The starting design is a helical minibinder of 94 residues with no settled place on its target, a lipocalin-like domain-containing protein from Actinomycetes. All structures and binding effects described here come from prediction, and none has been measured.

Target sequence: MTLTTDDLIGAWKLLTATAVFADGERRPEFGPDTAGYLSYSANGIVSAILGDMTRPVSGSSDPQRISREEQAAMAHGLIAYAGPYTVTADGTVIHHVDIALFTDWQGKPQRRHAQIAGNELRITGSPRTSSDGRTFHSELIWERLTP

Starting binder sequence: SPEEDLDEFAAAFENLKKLSRASVSLLHTMAEAADDPELRALAERYESLDERLRAARRSGEGAEREVERIERQRRGVERAFLAAAERAYERMLQ

Backbone model:
Amino acid sequence: MTLTTDDLIGAWKLLTATAVFADGERRPEFGPDTAGYLSYSANGIVSAILGDMTRPVSGSSDPQRISREEQAAMAHGLIAYAGPYTVTADGTVIHHVDIALFTDWQGKPQRRHAQIAGNELRITGSPRTSSDGRTFHSELIWERLTP
Amino acid sequence: SPEEDLDEFAAAFENLKKLSRASVSLLHTMAEAADDPELRALAERYESLDERLRAARRSGEGAEREVERIERQRRGVERAFLAAAERAYERMLQ
């Protein structure tokens, strides 16, 4: 059954984010304490925020008063982006990133393989090379949030 | 494949028509799917204007006329892209 836009519309809560290596090793991509939300709107916008829940807090209530080092530590291990999305006839989901924490993604498509089984959405990314030279891809499992 | 290119273009085109402001990623995706030099040039111009607009906004006070001018140019490029996209879509359907 081919995935459609209607299948995606709604909000999803992250269950797991796994780095899957070519040698079969699997590890939590953002560590053992990961959270996230993914939303696909009916008017064609995807929003994704996910990452490591152990990122440090500054104790400040004012974002303008924290150091650059604190800002970098808060950003490390967080993915945040939004933009249009499309679904092609073959069921590929494309996230057209307009705004992102990692600014190198802005203006670029992210093509995802997506599968839905019941209330679970499995999204896999394209293979990448880690800093140690190993090939891996991300596998994210999301749970549909019902109204 | 031509079928995949048409599908990707059409999906992006429908999304673009709903937006109040064009997405740089959608514009480039459409230009690549159509393999269309006019769309490619318009997407590049839109992206350049978008970058210039951000720079002008960072300048703060005294840049209001520059910001307005760039915004007008960007809307013009967006309209030109939509018109060219309609022609490209019709070509791809043949």

The first step, Asp7Asn/Arg74Met, is predicted to improve binding. The binder now takes up a defined position, with Asn7 in its first helix resting against the target's Ala89, while Met74 in its fourth helix makes no lasting contact. Ala89 adjoins the acidic Asp90, so removing a negative charge may ease the approach, though the two swaps are not tested apart. Both are carried forward in the running best.

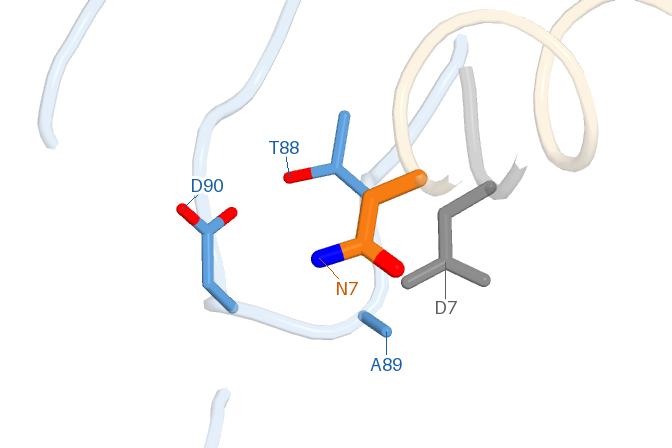
Asp7Asn is shown near the target's Thr88, Ala89 and Asp90, with the old side chain in gray, the new one in orange and target residues in blue. Dashes in these pictures mark polar contacts in a single prediction; the description keeps to bonds found in a majority of the models.

By the model's reckoning, the Glu4Gln/Ala11Met/Leu26Asp variant is a far weaker binder than the running best, and it has no reliable placement. Beforehand, the binder's Glu4 lies near the like charge of the target's Asp90, Ala11 rests on Thr86 and Thr88, and Leu26 in the second helix leans on Pro84. Putting a carboxylate against a nonpolar proline ring is a plausible cause, as is crowding by methionine. The swaps are dropped.

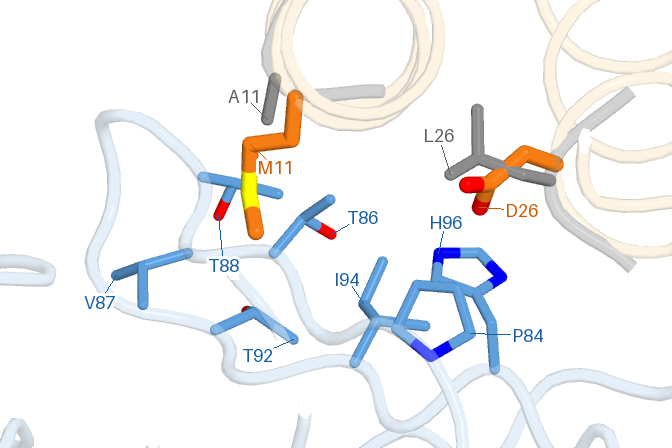
Ala11Met and Leu26Asp, laid onto the earlier design's pose, appear with the target's Pro84, Thr86, Val87, Thr88, Thr92, Ile94 and His96.

Leu26Ile appears in the prediction to improve binding. The binder's leucine meets only Pro84, whereas isoleucine lies against both Pro84 and His96. The two side chains are equally large and similarly hydrophobic, so the gain probably comes from shape, with branching nearer the backbone letting one residue cover both target rings. Ile26 joins the running best.

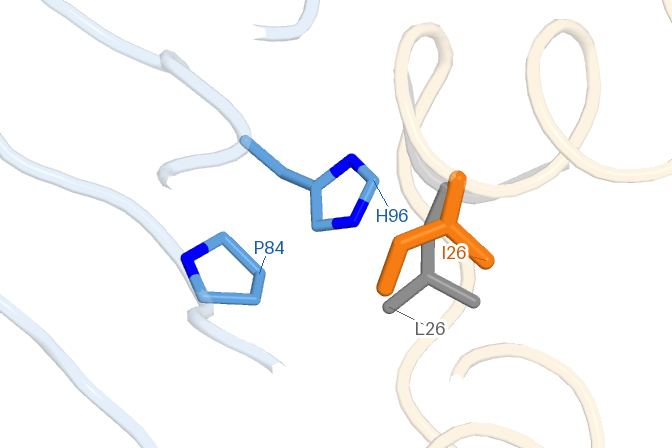
Leu26Ile is shown with the target's Pro84 and His96.

Carrying Glu4His/Ala11Met/Ala12Thr, the binder is expected to bind worse than the running best. In the first helix, His4 hydrogen-bonds to the target's Asp90, where Glu4 has no lasting contact in this comparison, and Thr12 turns a glancing touch on Thr86 into a hydrogen bond. The binder's Asn7 and Asn15 also gain hydrogen bonds, and Leu19 reaches Pro84. Against this, Met11 only grazes Thr86 and Val87 where alanine sat on Thr88, and the binder's Glu8 stops packing against Arg111. Close packing may be worth more here than added hydrogen bonds, which must displace water to form. None of these swaps is kept.

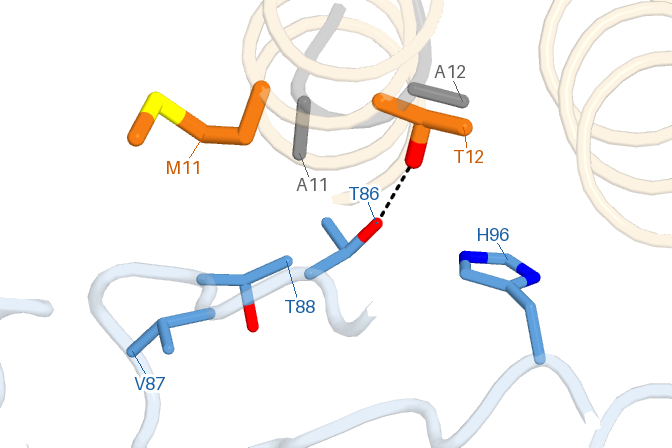
Ala11Met and Ala12Thr are shown with the target's Thr86, Val87, Thr88 and His96.

The predicted affinity conferred by Ala11Ile/Arg21Leu/Ser25Thr trails that of the running best by a wide margin, and the binder's position becomes uncertain. Each swap disturbs a contact: Ala11 rests on the target's Thr88, the loop residue Arg21 hydrogen-bonds to the backbone of Asn43, and Ser25 hydrogen-bonds to His96 while nestling among His96, Gly107 and Lys108. Leucine cannot supply arginine's hydrogen bond, and threonine adds a methyl group in what may be a tight space. The loss cannot be assigned to one swap, and all are discarded.

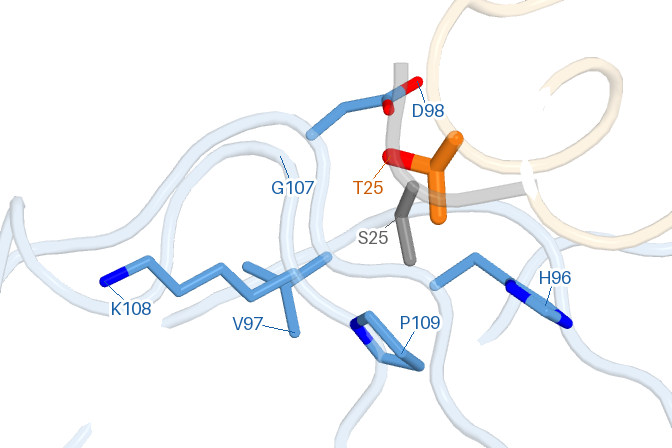
Ser25Thr is shown with the target's His96, Val97, Asp98, Gly107, Lys108 and Pro109.

Asn7Ser/Glu8Asp is predicted to impair binding severely, leaving no dependable pose. In the running best, Asn7 brushes the target's Thr88, Ala89 and Asp90, while Glu8 forms a salt bridge with Arg111 and lies against both that residue and Ile94. The swaps preserve polarity and charge but shorten the side chains, which suggests that reach matters on this stretch of the first helix. The running best stands.

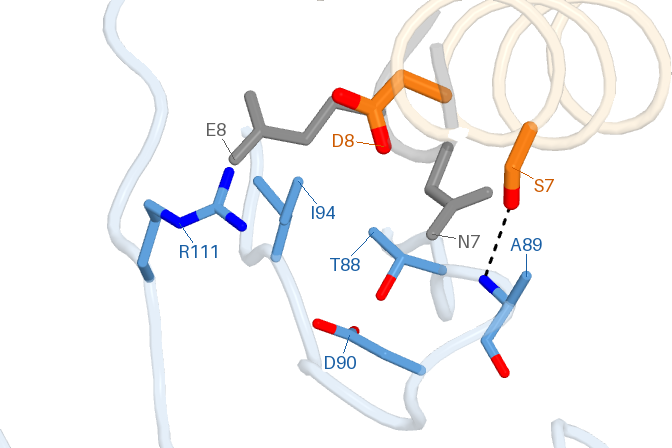
Glu8Asp and Asn7Ser are shown with the target's Thr88, Ala89, Asp90, Ile94 and Arg111.

Asn15Met gives what the model reckons a stronger binder than the running best. Asparagine, in the first helix, hydrogen-bonds to the backbone of the target's Tyr85 and touches Thr86. Methionine gives up that bond and spreads across Gly44, Pro84 and Thr86, a largely nonpolar surface that probably suits a long, flexible chain. The binder's Ala11 gains contact with Thr86 and Leu19 with Pro84, although Glu8 loses its packing on Arg111 and Glu4 comes near the like-charged Asp90. Met15 is carried forward.

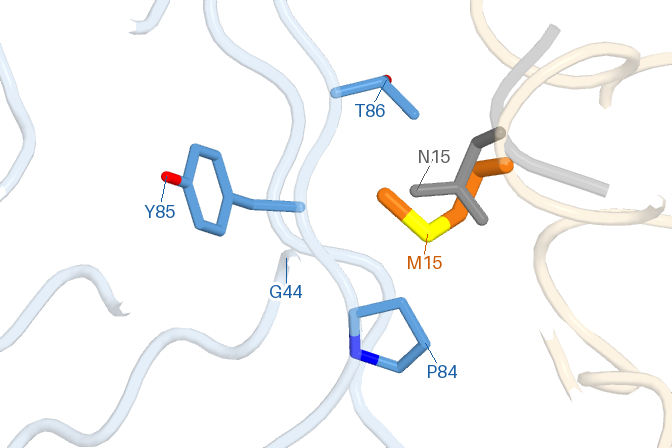
Asn15Met is shown with the target's Gly44, Pro84, Tyr85 and Thr86.

Asn7Trp appears to impair modelled binding greatly. Locally it looks attractive: where asparagine only skims the target's Thr88, Ala89 and Asp90, tryptophan lies on Thr88 and Ala89 and hydrogen-bonds to the backbone of Val87. Two turns along the helix, however, the binder's Met15 loses Thr86. The bulky ring may shift the helix, though the contacts alone do not account for so large a drop. Asn7 stays.

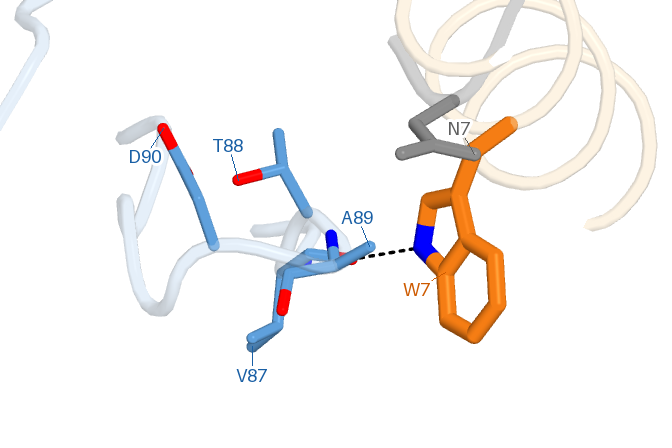
Asn7Trp is shown with the target's Val87, Thr88, Ala89 and Asp90.

With Ala11Pro/Thr29Phe, the binder is predicted to bind worse than the running best. In the second helix, Phe29 extends threonine's contact with the target's His96 to Ile94 and Pro109, and the binder's Ser25 gains hydrogen bonds to Asp98 and the backbone of Val97. In the first helix, Pro11 keeps Thr86 but trades Thr88 for Val87. Glu4 moves clear of Asp90, yet the binder's Met15 and Leu19 both let go of Pro84. Proline may distort the helix, or phenylalanine may tilt the binder off that patch. Neither is kept.

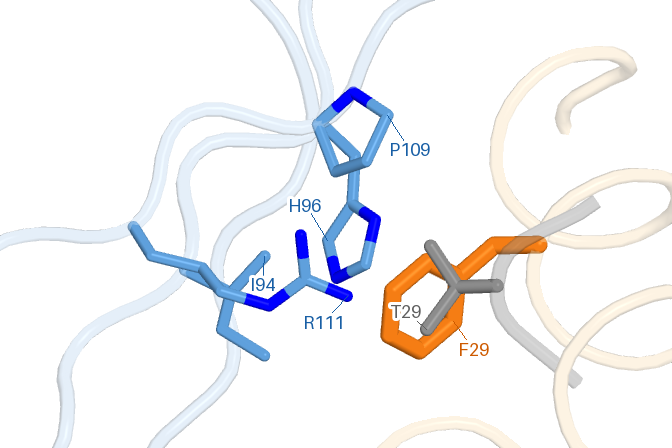
Thr29Phe is shown with the target's Ile94, His96, Pro109 and Arg111.

The computed affinity with Thr29Pro falls far below that of the running best. Threonine rests on the target's His96, but with proline the binder has no trustworthy placement. Proline lacks the backbone NH that a helix uses for hydrogen bonding, so it probably disrupts the segment that also presents the binder's Ser25 and Ile26. The swap is dropped.

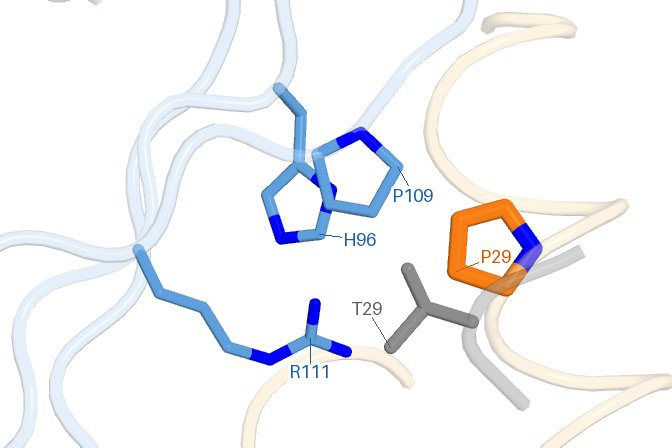
Thr29Pro is shown with the target's His96, Pro109 and Arg111.

Ala12Gly leaves predicted binding about where it was. Both residues make only a faint contact from the first helix to the target's Thr86, so the alanine methyl group seems to contribute little. The running best keeps Ala12.

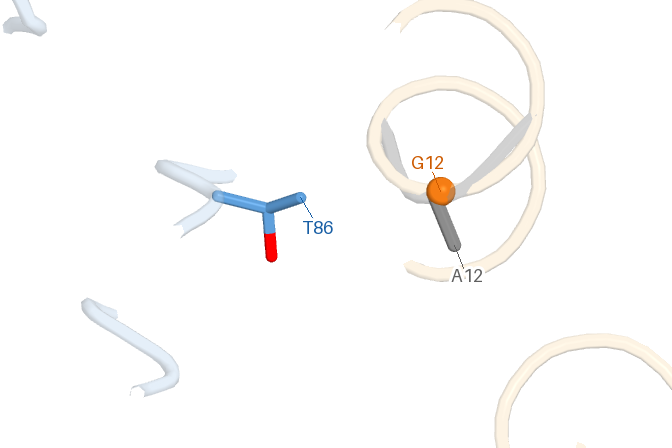
Ala12Gly is shown with the target's Thr86.

In the model, the Asn7Arg/Met15Leu/Arg87Glu variant is a much weaker binder than the running best and finds no definite pose. The binder's Arg87, in the fourth helix, has no regular contact to lose, which points toward the other swaps. Arginine puts a long, charged chain where Asn7 lightly meets the target's Thr88, Ala89 and Asp90, and leucine shortens the residue spanning Gly44, Pro84 and Thr86. This step cannot separate their effects, and nothing is carried forward.

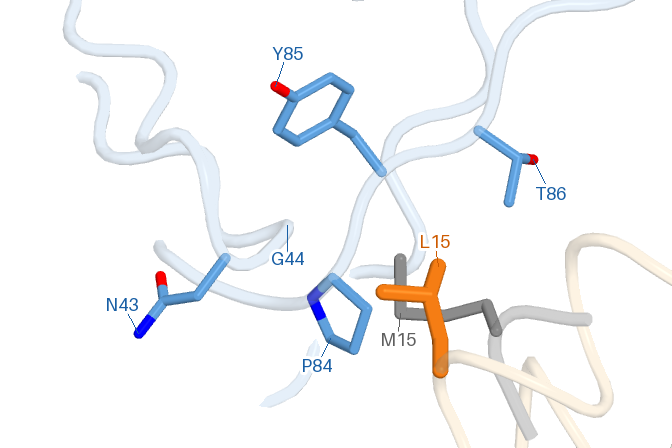
Met15Leu is shown with the target's Asn43, Gly44, Pro84, Tyr85 and Thr86.

Asn7Arg/Ala12Tyr/Ser23His appears to weaken computed binding sharply, again without a settled pose. Asn7 and Ala12 sit just within reach of the target, around Thr88 and Thr86 respectively, and the binder's loop residue Ser23 hydrogen-bonds to Asp98. Every replacement is considerably larger, so crowding is a reasonable guess, as is loss of the serine's bond. The running best is unchanged.

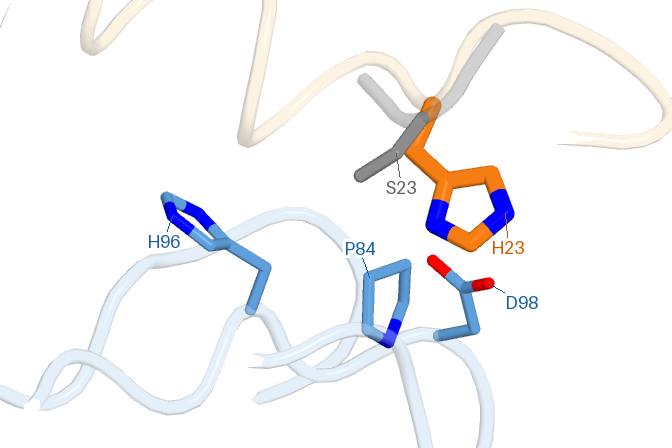
Ser23His, laid onto the earlier design's pose, appears with the target's Pro84, His96 and Asp98.

Carrying Lys18Arg/Val24Ile/Thr29Val, the binder is expected to bind better than the running best. Lys18, in the first helix, has no persistent partner, whereas arginine hydrogen-bonds to the backbone of the target's Ala42 and Asn43 and lies against Asn43. Its guanidinium group is well suited to bridging neighbouring carbonyls in a loop. Ile24 keeps valine's contact with Gly107, and Val29, with a methyl in place of threonine's hydroxyl, adds Pro109 to His96. The binder's Ser23 also settles against Pro84. The credit belongs to the set, and all three swaps are kept.

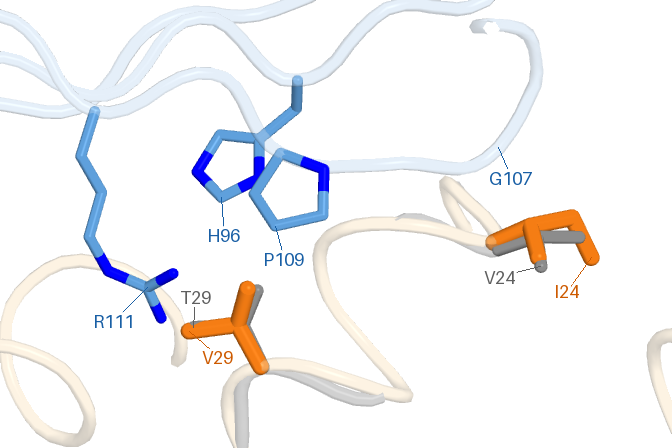
Thr29Val and Val24Ile are shown with the target's His96, Gly107, Pro109 and Arg111.

The affinity predicted for Glu8Asp trails that of the running best. Aspartate retains the salt bridge with the target's Arg111 but loses glutamate's packing on Thr88 and Ile94, and a new contact between the binder's Ala11 and Thr88 does not compensate. With the swap now isolated, the likely lesson is that glutamate's extra methylene contributes alongside its charge. Glu8 stays.

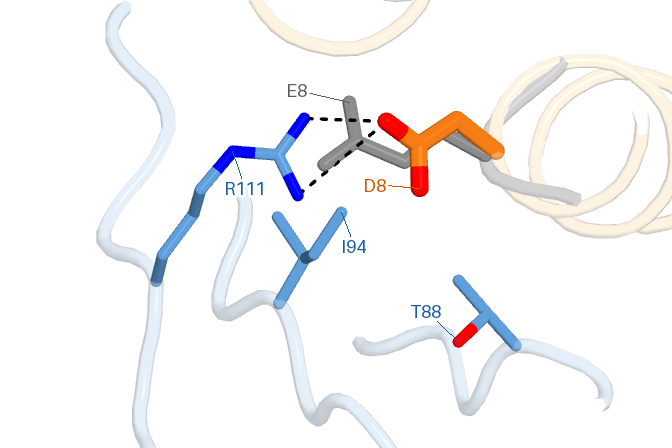
Glu8Asp is shown with the target's Thr88, Ile94 and Arg111.

Ala63Gly makes no appreciable difference to predicted binding. The position lies in the binder's fourth helix, and neither residue has a sustained contact with the target. Alanine is retained.

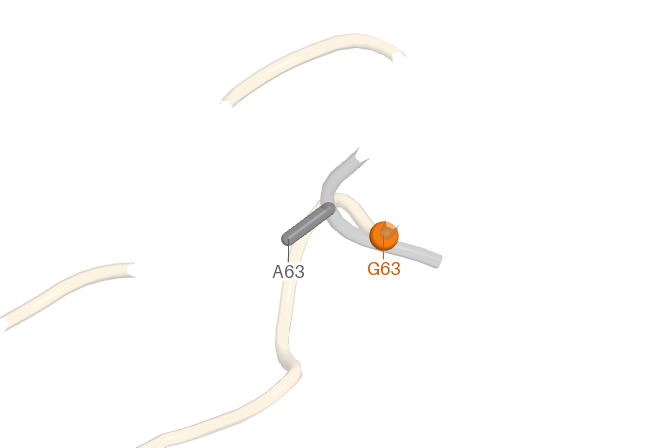
Ala63Gly is shown, with no target residue close enough to be drawn.

By the model's estimate, the Met15Leu variant is a far weaker binder than the running best. Leucine still meets the target's Pro84 and Thr86 but no longer reaches Gly44, and the binder's Arg18 loses both its hydrogen bonds to the Ala42–Asn43 backbone and its packing on Asn43. Methionine's unbranched length seems to help seat this end of the helix against the target's loop, something hydrophobicity alone does not provide. Met15 stays.

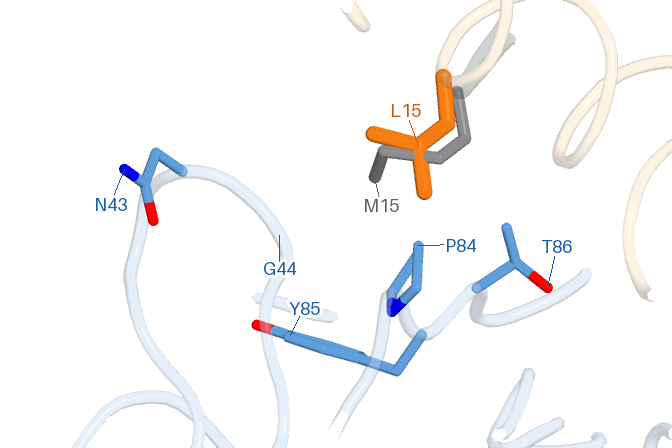
Met15Leu is shown with the target's Asn43, Gly44, Pro84, Tyr85 and Thr86.

Ile70Val appears to have essentially no effect on modelled binding. Neither side chain engages the target from this site in the binder's fourth helix, so removing a carbon leaves the interface little reason to change. The swap is not adopted.

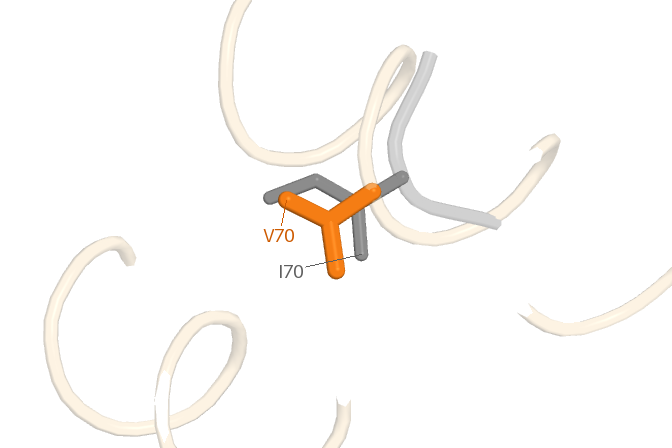
Ile70Val is shown, with no target residue near enough to be drawn.

The best design overall carries Asp7Asn/Asn15Met/Lys18Arg/Val24Ile/Leu26Ile/Thr29Val/Arg74Met. It is predicted to bind far better than the starting design, and its modelled interface is well defined.

Final binder sequence: SPEEDLNEFAAAFEMLKRLSRASISILHVMAEAADDPELRALAERYESLDERLRAARRSGEGAEREVERIERQMRGVERAFLAAAERAYERMLQ

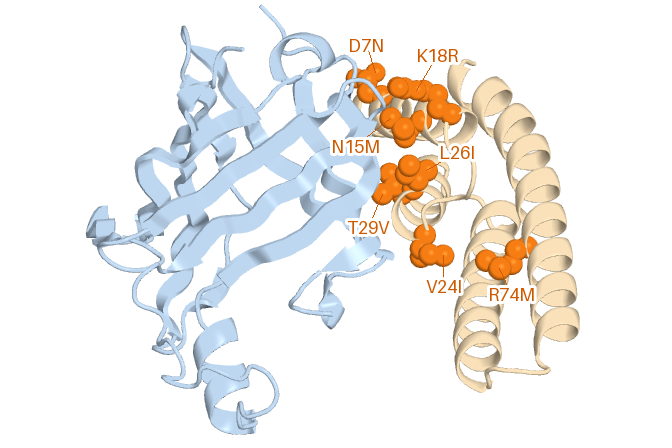
The whole final complex is shown with the target in pale blue, the binder in pale orange and the side chains that differ from the start as orange spheres.

The predictions favor a binder that covers the target's strand surface around Pro84 and His96 with closely fitting, mostly nonpolar side chains from its first two helices and the loop between them. Position 15 does best with a long, unbranched methionine spanning Gly44, Pro84 and Thr86, and position 26 with an isoleucine joining Pro84 to His96. The binder's Leu19 and Ser23 help surround Pro84, Ile24 meets Gly107, and Val29 covers His96 and Pro109. The small Ser25 fits against His96 and the Gly107–Pro109 stretch, hydrogen-bonding to His96 and, backbone to backbone, to Gly107. On either side are polar anchors with enough reach: Glu8 pairs with Arg111 while lying on Thr88 and Ile94, and Arg18 holds the backbone of Ala42 and Asn43.

The predictions argue against shortening Glu8, putting leucine at 15, tryptophan at 7 or proline at 29. They also lean against enlarging Ala11 or Ser25 and against a charge at 26, although those changes are seen only in combination. The binder's Glu4 remains near the like-charged Asp90, and neither variant that replaces it shows a net gain. Trimming positions 12, 63 and 70 makes little difference. Above all, the predictions favor swaps that add contact while preserving the existing packing, since new hydrogen bonds do not rescue the variants that loosen it elsewhere.